# Mutating a minibinder against an antiterminator Q family protein

Target, from Cardiobacterium: MSDYLDIENLLLRYGRWVRSGDGRVGYPRCAAFAAAIPAVIPDDAVADMADSEGERVGRAMQALKSVNGEAHKALVVRFVYGVTDDTTAGRQFGMGSRGKVWRLRQQGYHWLSGYFCAAEIS

Starting binder, 70 residues: SKLLRELLIKIIAAIVQSKDLKEAQKKIDKLEKEANKKIKDKKDKKLAKKIVKEAKTPEFFKDTWNRFFP

A model of the two together, with the target as the first chain:
């Protein structure tokens, strides 16, 4: 069974991979940021992601960005920056209501599931 | 700490809502002043200062902005 069926877990693993990298996807490399992140975004409950898998998910995320930037934004805010309160995400990042944030996130999930399903077939 | 996480998130939001580096820097200066009033732990104050310094650079602005926009 492909990993597209558990997109939320995949994106949790991806977010951890992004935050742990020393600039491989443009996350800040400043030592102060690195020191602060473990204290404020604990996600030890998820498995590590290999660099090849992180790069593959990164390509999927870039493709999503090109076709639905708002859905991409909702996923980045939640899974890379750890903003799980949809009201806060909507207010802080100009995405509207908590309901709109939720709908954008669902659009992101559905698109990524389709993306990985198509890649698995090919 | 919750206060450092709050500061980091607000800085990212400020950058993506700004037209250019100067506008982002003004917002970040405001956020630093607010954080200095709230953050009491010496280690966290030191980290907050370093975070703000990095966040005001052209490189951080470009990298952060490009993450959200093509």
């Amino acid at each position: 069974m492909s990993d597209y069926l558990d997109i939320e877990n995949l994106l949790l693993r991806y977010g951890r991979w992004v935050r742990s990298g020393d600039g491989r996807v443009g996350y800040p490399r400043c030592a102060a940021f690195a020191a602060a992140i473990p204290a404020v975004i604990p996600d030890d409950a998820v498995a590590d992601m290999a660099d090849s898998e992180g790069e593959r998910v990164g390509r999927a995320m870039q493709a999503l960005k090109s076709v639905n930037g708002e859905a991409h934004k909702a996923l980045v805010v939640r899974f890379v920056y750890g903003v799980t309160d949809d009201t806060t995400a909507g207010r802080q990042f100009g995405m509207g209501s908590r309901g709109k944030v939720w709908r954008l996130r669902q659009q992101g999930y559905h698109w990524l599931s389709g993306y990985f399903c198509a890649a698995e077939i090919s | 700490s919750k206060l450092l996480r709050e500061l980091l998130i607000k800085i990212i939001a400020a950058i993506v809502q700004s037209k250019d580096l100067k506008e982002a820097q003004k917002k970040i200066d405001k956020l630093e002043k607010e954080a200095n009033k709230k953050i009491k732990d010496k280690k966290d104050k030191k980290l907050a200062k370093k975070i703000v310094k990095e966040a005001k650079t052209p490189e951080f602005f470009k990298d952060t902005w490009n993450r959200f926009f093509p």

The site has two neighbouring parts. Binder helices 1 and 4 meet a largely hydrophobic patch around target V76, Y81 and F93. Helices 1, 3 and 4 also reach the target stretch from G26 to F33, a loop leading into a helix.

All structures are predicted, and every effect reflects a computed assessment of the interface rather than a measurement. Each candidate mutates the best design so far and is compared with it.

## 1. A13P

Binder A13, in helix 1, rests against target Q92 and F93. The candidate with A13P is predicted to bind more loosely than the starting design. It has no reliable pose, but proline lacks a backbone amide hydrogen and probably disturbs the helix.

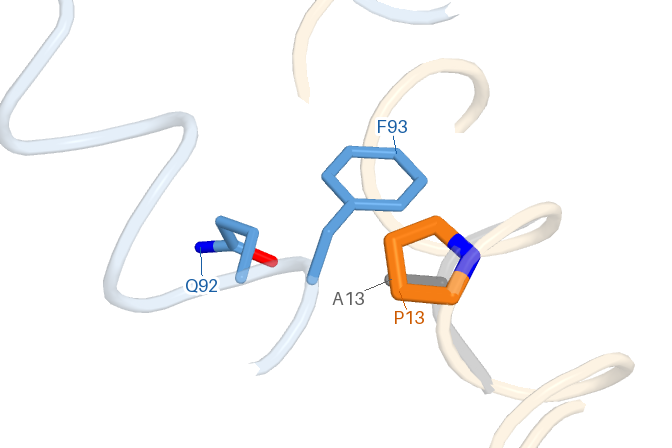
A13P laid onto the earlier pose, with the old side chain gray, the new one orange, and target Q92 and F93 blue. Here and below, any dashes link polar atoms that lie close in one sampled model; some don't hold up in repeat predictions, and the text doesn't count them.

## 2. I9Y

Binder I9, a turn earlier in helix 1, touches target V83 and F93. The I9Y variant is expected to bind worse. Its placement is uncertain, though a large ring with a polar hydroxyl may fit poorly in a space that suits isoleucine.

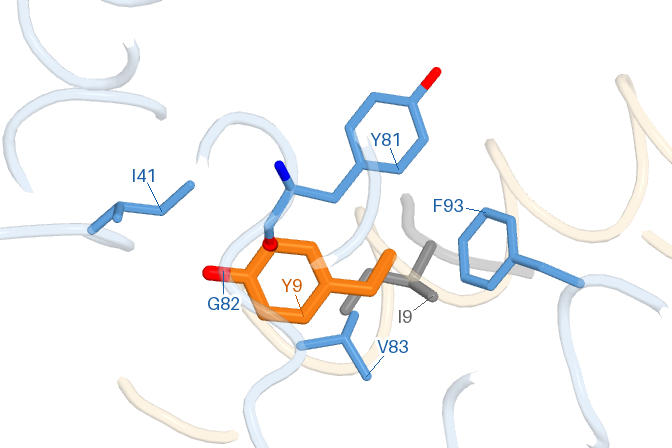
I9Y with target I41, Y81, G82, V83 and F93.

## 3. I12V

Binder I12, in helix 1, lies against the rings of target Y81 and F93. Introducing I12V leaves predicted affinity about unchanged, and the mutation is not kept. No dependable pose emerges, but valine may preserve enough branched hydrocarbon surface to serve.

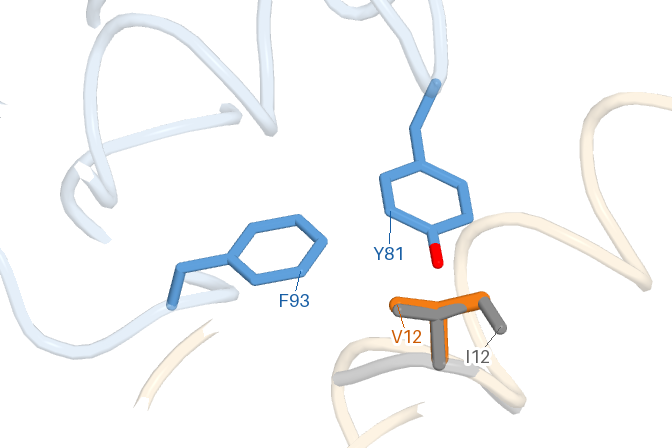
I12V with target Y81 and F93.

## 4. I9M

This candidate replaces binder I9, beside target V83 and F93, with methionine. Following I9M, modelled binding is reduced, and the new contacts cannot be assigned with confidence. Since tyrosine also loses here, the position seems to need isoleucine's compact, branched shape as well as its hydrophobicity.

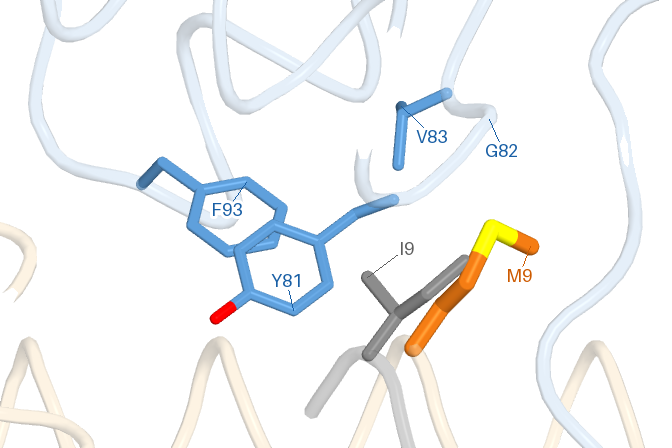
I9M with target Y81, G82, V83 and F93.

## 5. F68L

Binder F68, in helix 4, contacts target K73, V76, V77, Y81 and F93. After F68L, computed binding moves neither clearly up nor down, so F68 stays.

Leucine still reaches target V76, Y81 and F93, which may be the essential part of the job. Elsewhere, binder E54 gains a hydrogen bond to the backbone of target A32, while binder R67 loses its bond to target Y81. These shifts may offset each other.

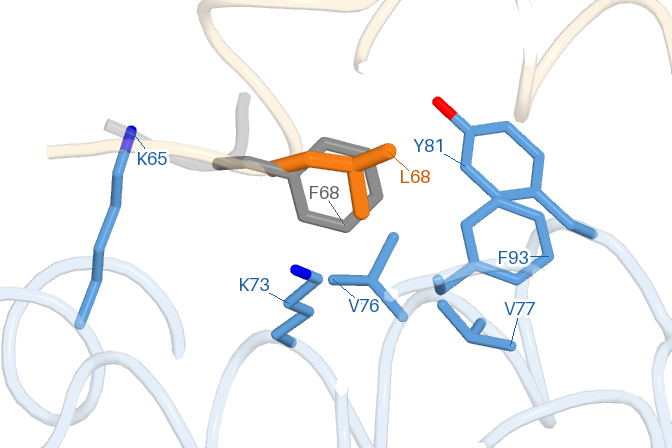
F68L with target K65, K73, V76, V77, Y81 and F93.

## 6. K50M

Binder K50, in helix 3, only grazes target C30 and A32. With K50M in place, predicted binding stays about level. Methionine settles against target A32, but this peripheral contact apparently adds little. The starting design remains the best so far.

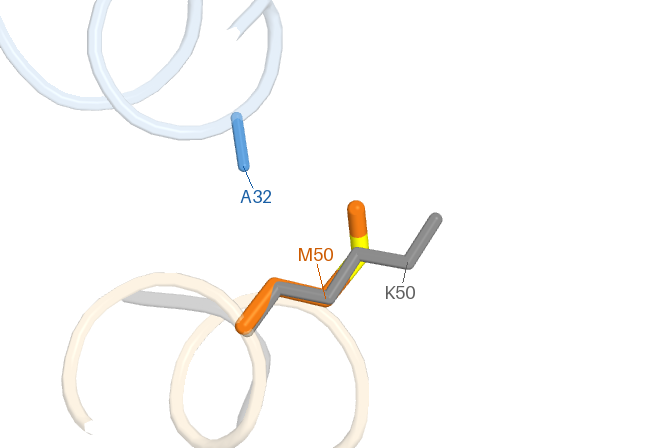
K50M with target A32.

## 7. R5L

Binder R5, in helix 1, touches target V40 and hydrogen bonds to the backbone of target G82. R5L gives a looser binder in the prediction, with no trustworthy pose. Leucine is shorter and its side chain cannot donate a hydrogen bond, so lost reach or polarity could be responsible.

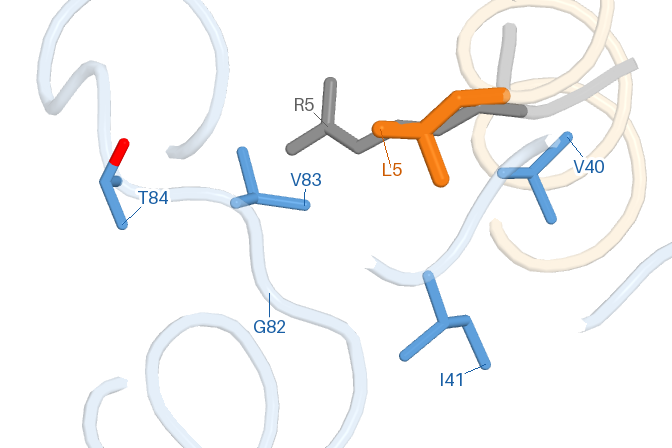
R5L with target V40, I41, G82, V83 and T84.

## 8. R67F

Binder R67, in helix 4, lies against target Y27, V76 and Y81, and hydrogen bonds to target Y81 and the G26 backbone. The R67F variant is predicted to bind far better and becomes the best design so far.

The ring gives up those hydrogen bonds and nestles among target G26, Y27, P28, V76, V80 and Y81. This mostly nonpolar pocket between loop and helix probably suits a flat hydrophobic ring better than a charged group that is costly to remove from water. Helix 1 contacts shift too: binder R5 gains a hydrogen bond to the backbone of target Y81, and binder Q17 now touches target F93.

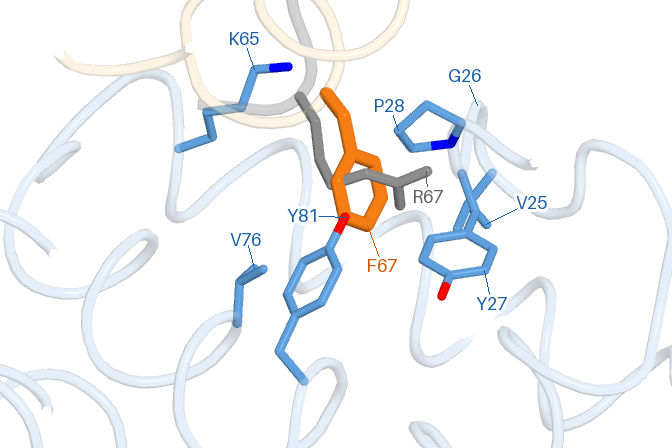
R67F with target V25, G26, Y27, P28, K65, V76 and Y81.

## 9. L8I

In the design now carrying R67F, binder L8 in helix 1 touches target F33 and V40. Introducing L8I sharply decreases predicted affinity. Isoleucine keeps target F33 and meets I37 in place of V40, an exchange that hardly explains so large a loss. Branching next to the backbone may fit this helical position poorly.

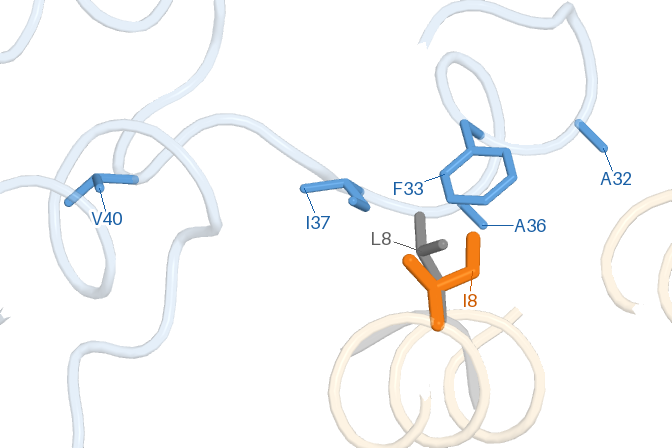
L8I with target A32, F33, A36, I37 and V40.

## 10. F60D

Binder F60, in helix 4, covers target loop residues P28, R29 and C30. Following F60D, computed binding is greatly reduced, and the binder cannot be placed reliably. Although target R29 offers a positive charge nearby, a small carboxylate probably cannot replace the ring's broad nonpolar surface.

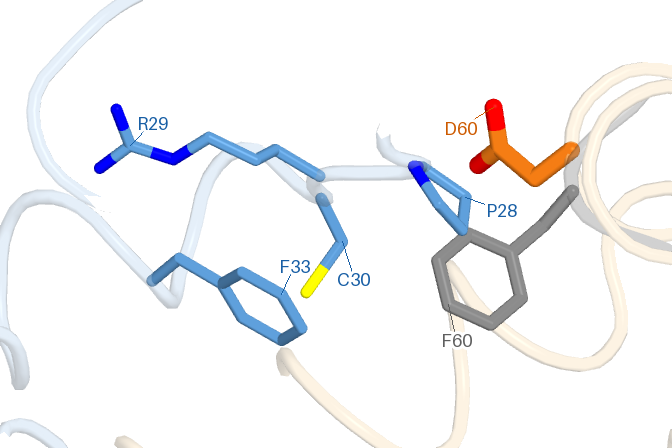
F60D laid onto the earlier pose, with target P28, R29, C30 and F33.

## 11. A13I

Here isoleucine replaces binder A13, whose methyl group faces target Q92 and F93. After A13I, modelled binding moves steeply downward. The pose is unresolved, but a bulkier side chain may keep helix 1 from approaching closely. Together with the proline result, this suggests a need for a small, helix-friendly residue.

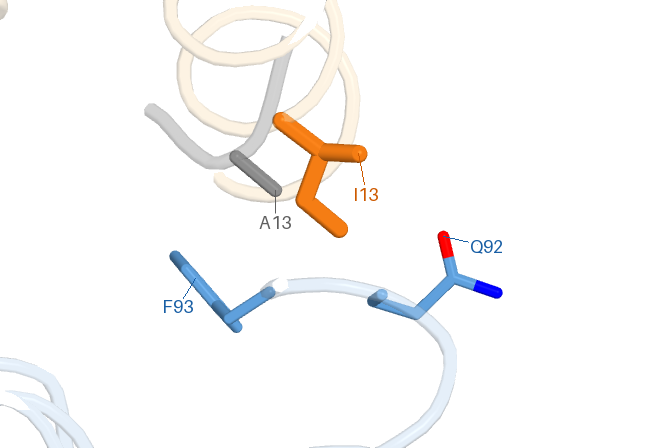
A13I with target Q92 and F93.

## 12. F60A

This mutation removes the ring that binder F60 lays over target P28, R29 and C30. With F60A in place, predicted binding falls a long way. Alanine touches target F33 but none of those loop residues, and binder Q17 loses contact with target F93. Alanine adds no charge, so loss of the ring may also account for the aspartate result.

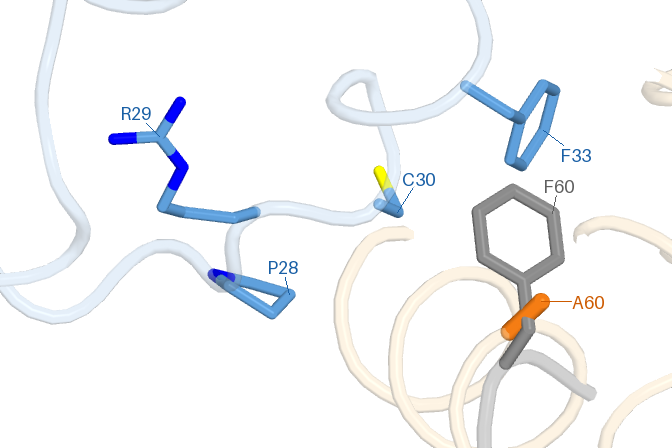
F60A with target P28, R29, C30 and F33.

## 13. D63R

Binder D63, in helix 4, sits against target P28. The D63R candidate is a tighter predicted binder than the best design so far, and the mutation is carried forward alongside R67F.

Arginine keeps the contact with target P28 and adds a salt bridge to target D22. The gain probably comes from replacing a short negative side chain with a positive one long enough to reach that acidic loop residue.

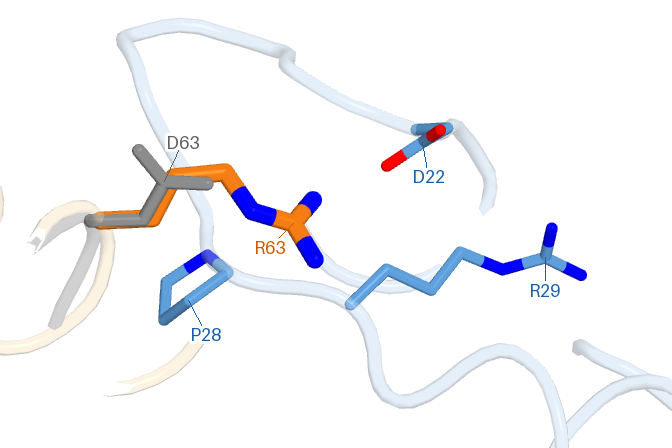
D63R with target D22, P28 and R29.

## 14. F67W

In the R67F+D63R design, binder F67 contacts target G26, Y27, P28, V76, V80 and Y81. The F67W variant is expected to bind far worse.

Tryptophan touches target V25, G26 and V76 but loses Y27, P28, V80 and Y81. Binder E54 also loses its hydrogen bond to the backbone of target A31. The larger ring seems unable to sit where phenylalanine does, so aromatic character alone appears insufficient.

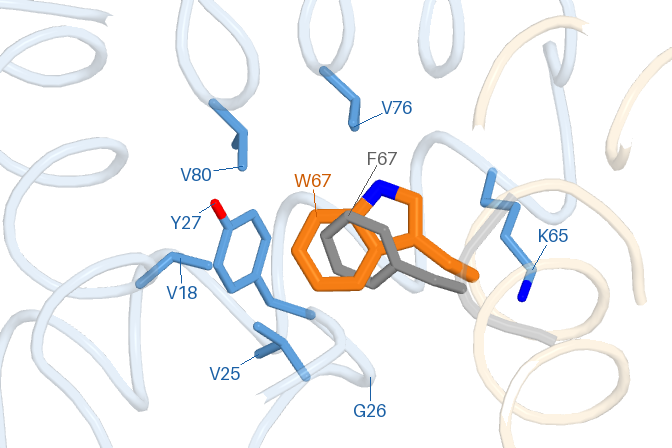
F67W with target V18, V25, G26, Y27, K65, V76 and V80.

## 15. F60M

Binder F60 now rests on target P28 and C30. Introducing F60M greatly decreases computed affinity. Methionine holds only target P28, while binder I51 loses target C30 and binder E54 loses its bond to target A31. A flexible hydrophobic chain apparently cannot span this loop as the rigid ring does.

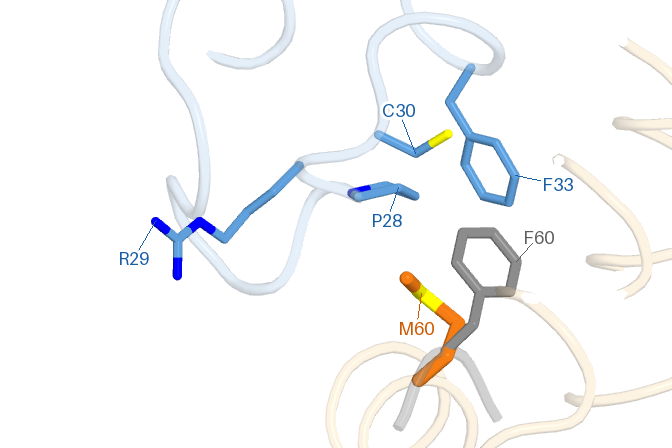
F60M with target P28, R29, C30 and F33.

## 16. I12S

Serine replaces binder I12, next to target Y81 and F93. Following I12S, predicted binding is strongly reduced, with no convincing pose. Valine's tolerance in the starting design suggests that a little size can be spared here, but a small polar side chain probably leaves the target's rings poorly covered.

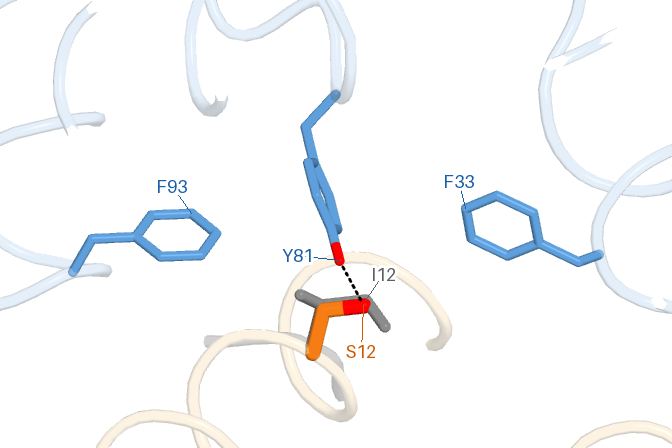
I12S with target F33, Y81 and F93.

## 17. E54V

Binder E54, in helix 3, touches target C30 and A31 and hydrogen bonds to the backbone of target A31 and A32. After E54V, modelled binding moves far downward.

Valine contacts target F33 instead, and its side chain cannot form those bonds. Glutamate probably anchors helix 3 by accepting hydrogen bonds from exposed amides at the start of the target helix.

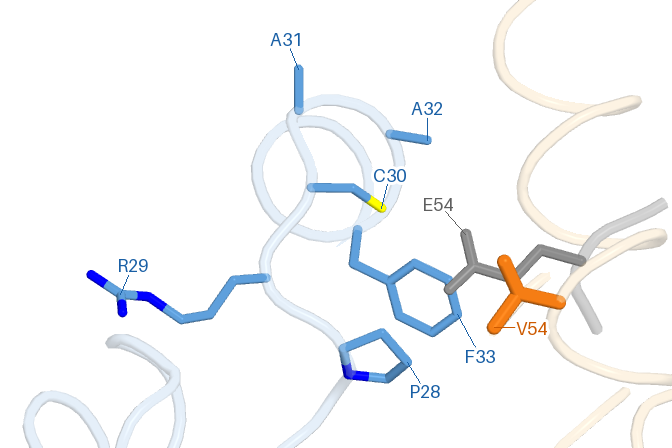
E54V with target P28, R29, C30, A31, A32 and F33.

## The final design and what the target wants

The best design overall is R67F+D63R, predicted to bind far better than the start, with a confidently modelled interface.

Final binder: SKLLRELLIKIIAAIVQSKDLKEAQKKIDKLEKEANKKIKDKKDKKLAKKIVKEAKTPEFFKRTWNFFFP

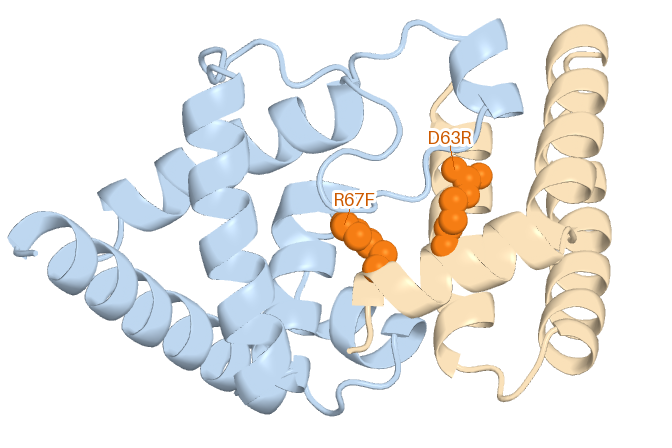
The final complex, with the target pale blue, the binder pale orange, and binder F67 and R63 as orange spheres.

In binder helix 4, the predictions favor phenylalanine at 67, in the pocket lined by target Y27, P28, V76, V80 and Y81, and at 60, across target P28 and C30. Arginine and tryptophan fare much worse at 67, as do aspartate, alanine and methionine at 60. Position 68 appears more forgiving, accepting leucine in the starting design.

In binder helix 1, they favor closely fitted aliphatic residues: leucine at 8 against target F33, and isoleucine at 9, isoleucine or possibly valine at 12, and alanine at 13 around target F93. They argue against isoleucine at 8, longer side chains at 9, serine at 12, and bulk or proline at 13.

Around this nonpolar core, the predictions favor polar binder residues with specific partners: arginine at 63 for target D22, and glutamate at 54 for the backbone of target A31 and A32. Arginine is also preferred to leucine at binder position 5, although its contacts vary between models. Extra hydrophobicity appears to help only where its shape matches the target surface.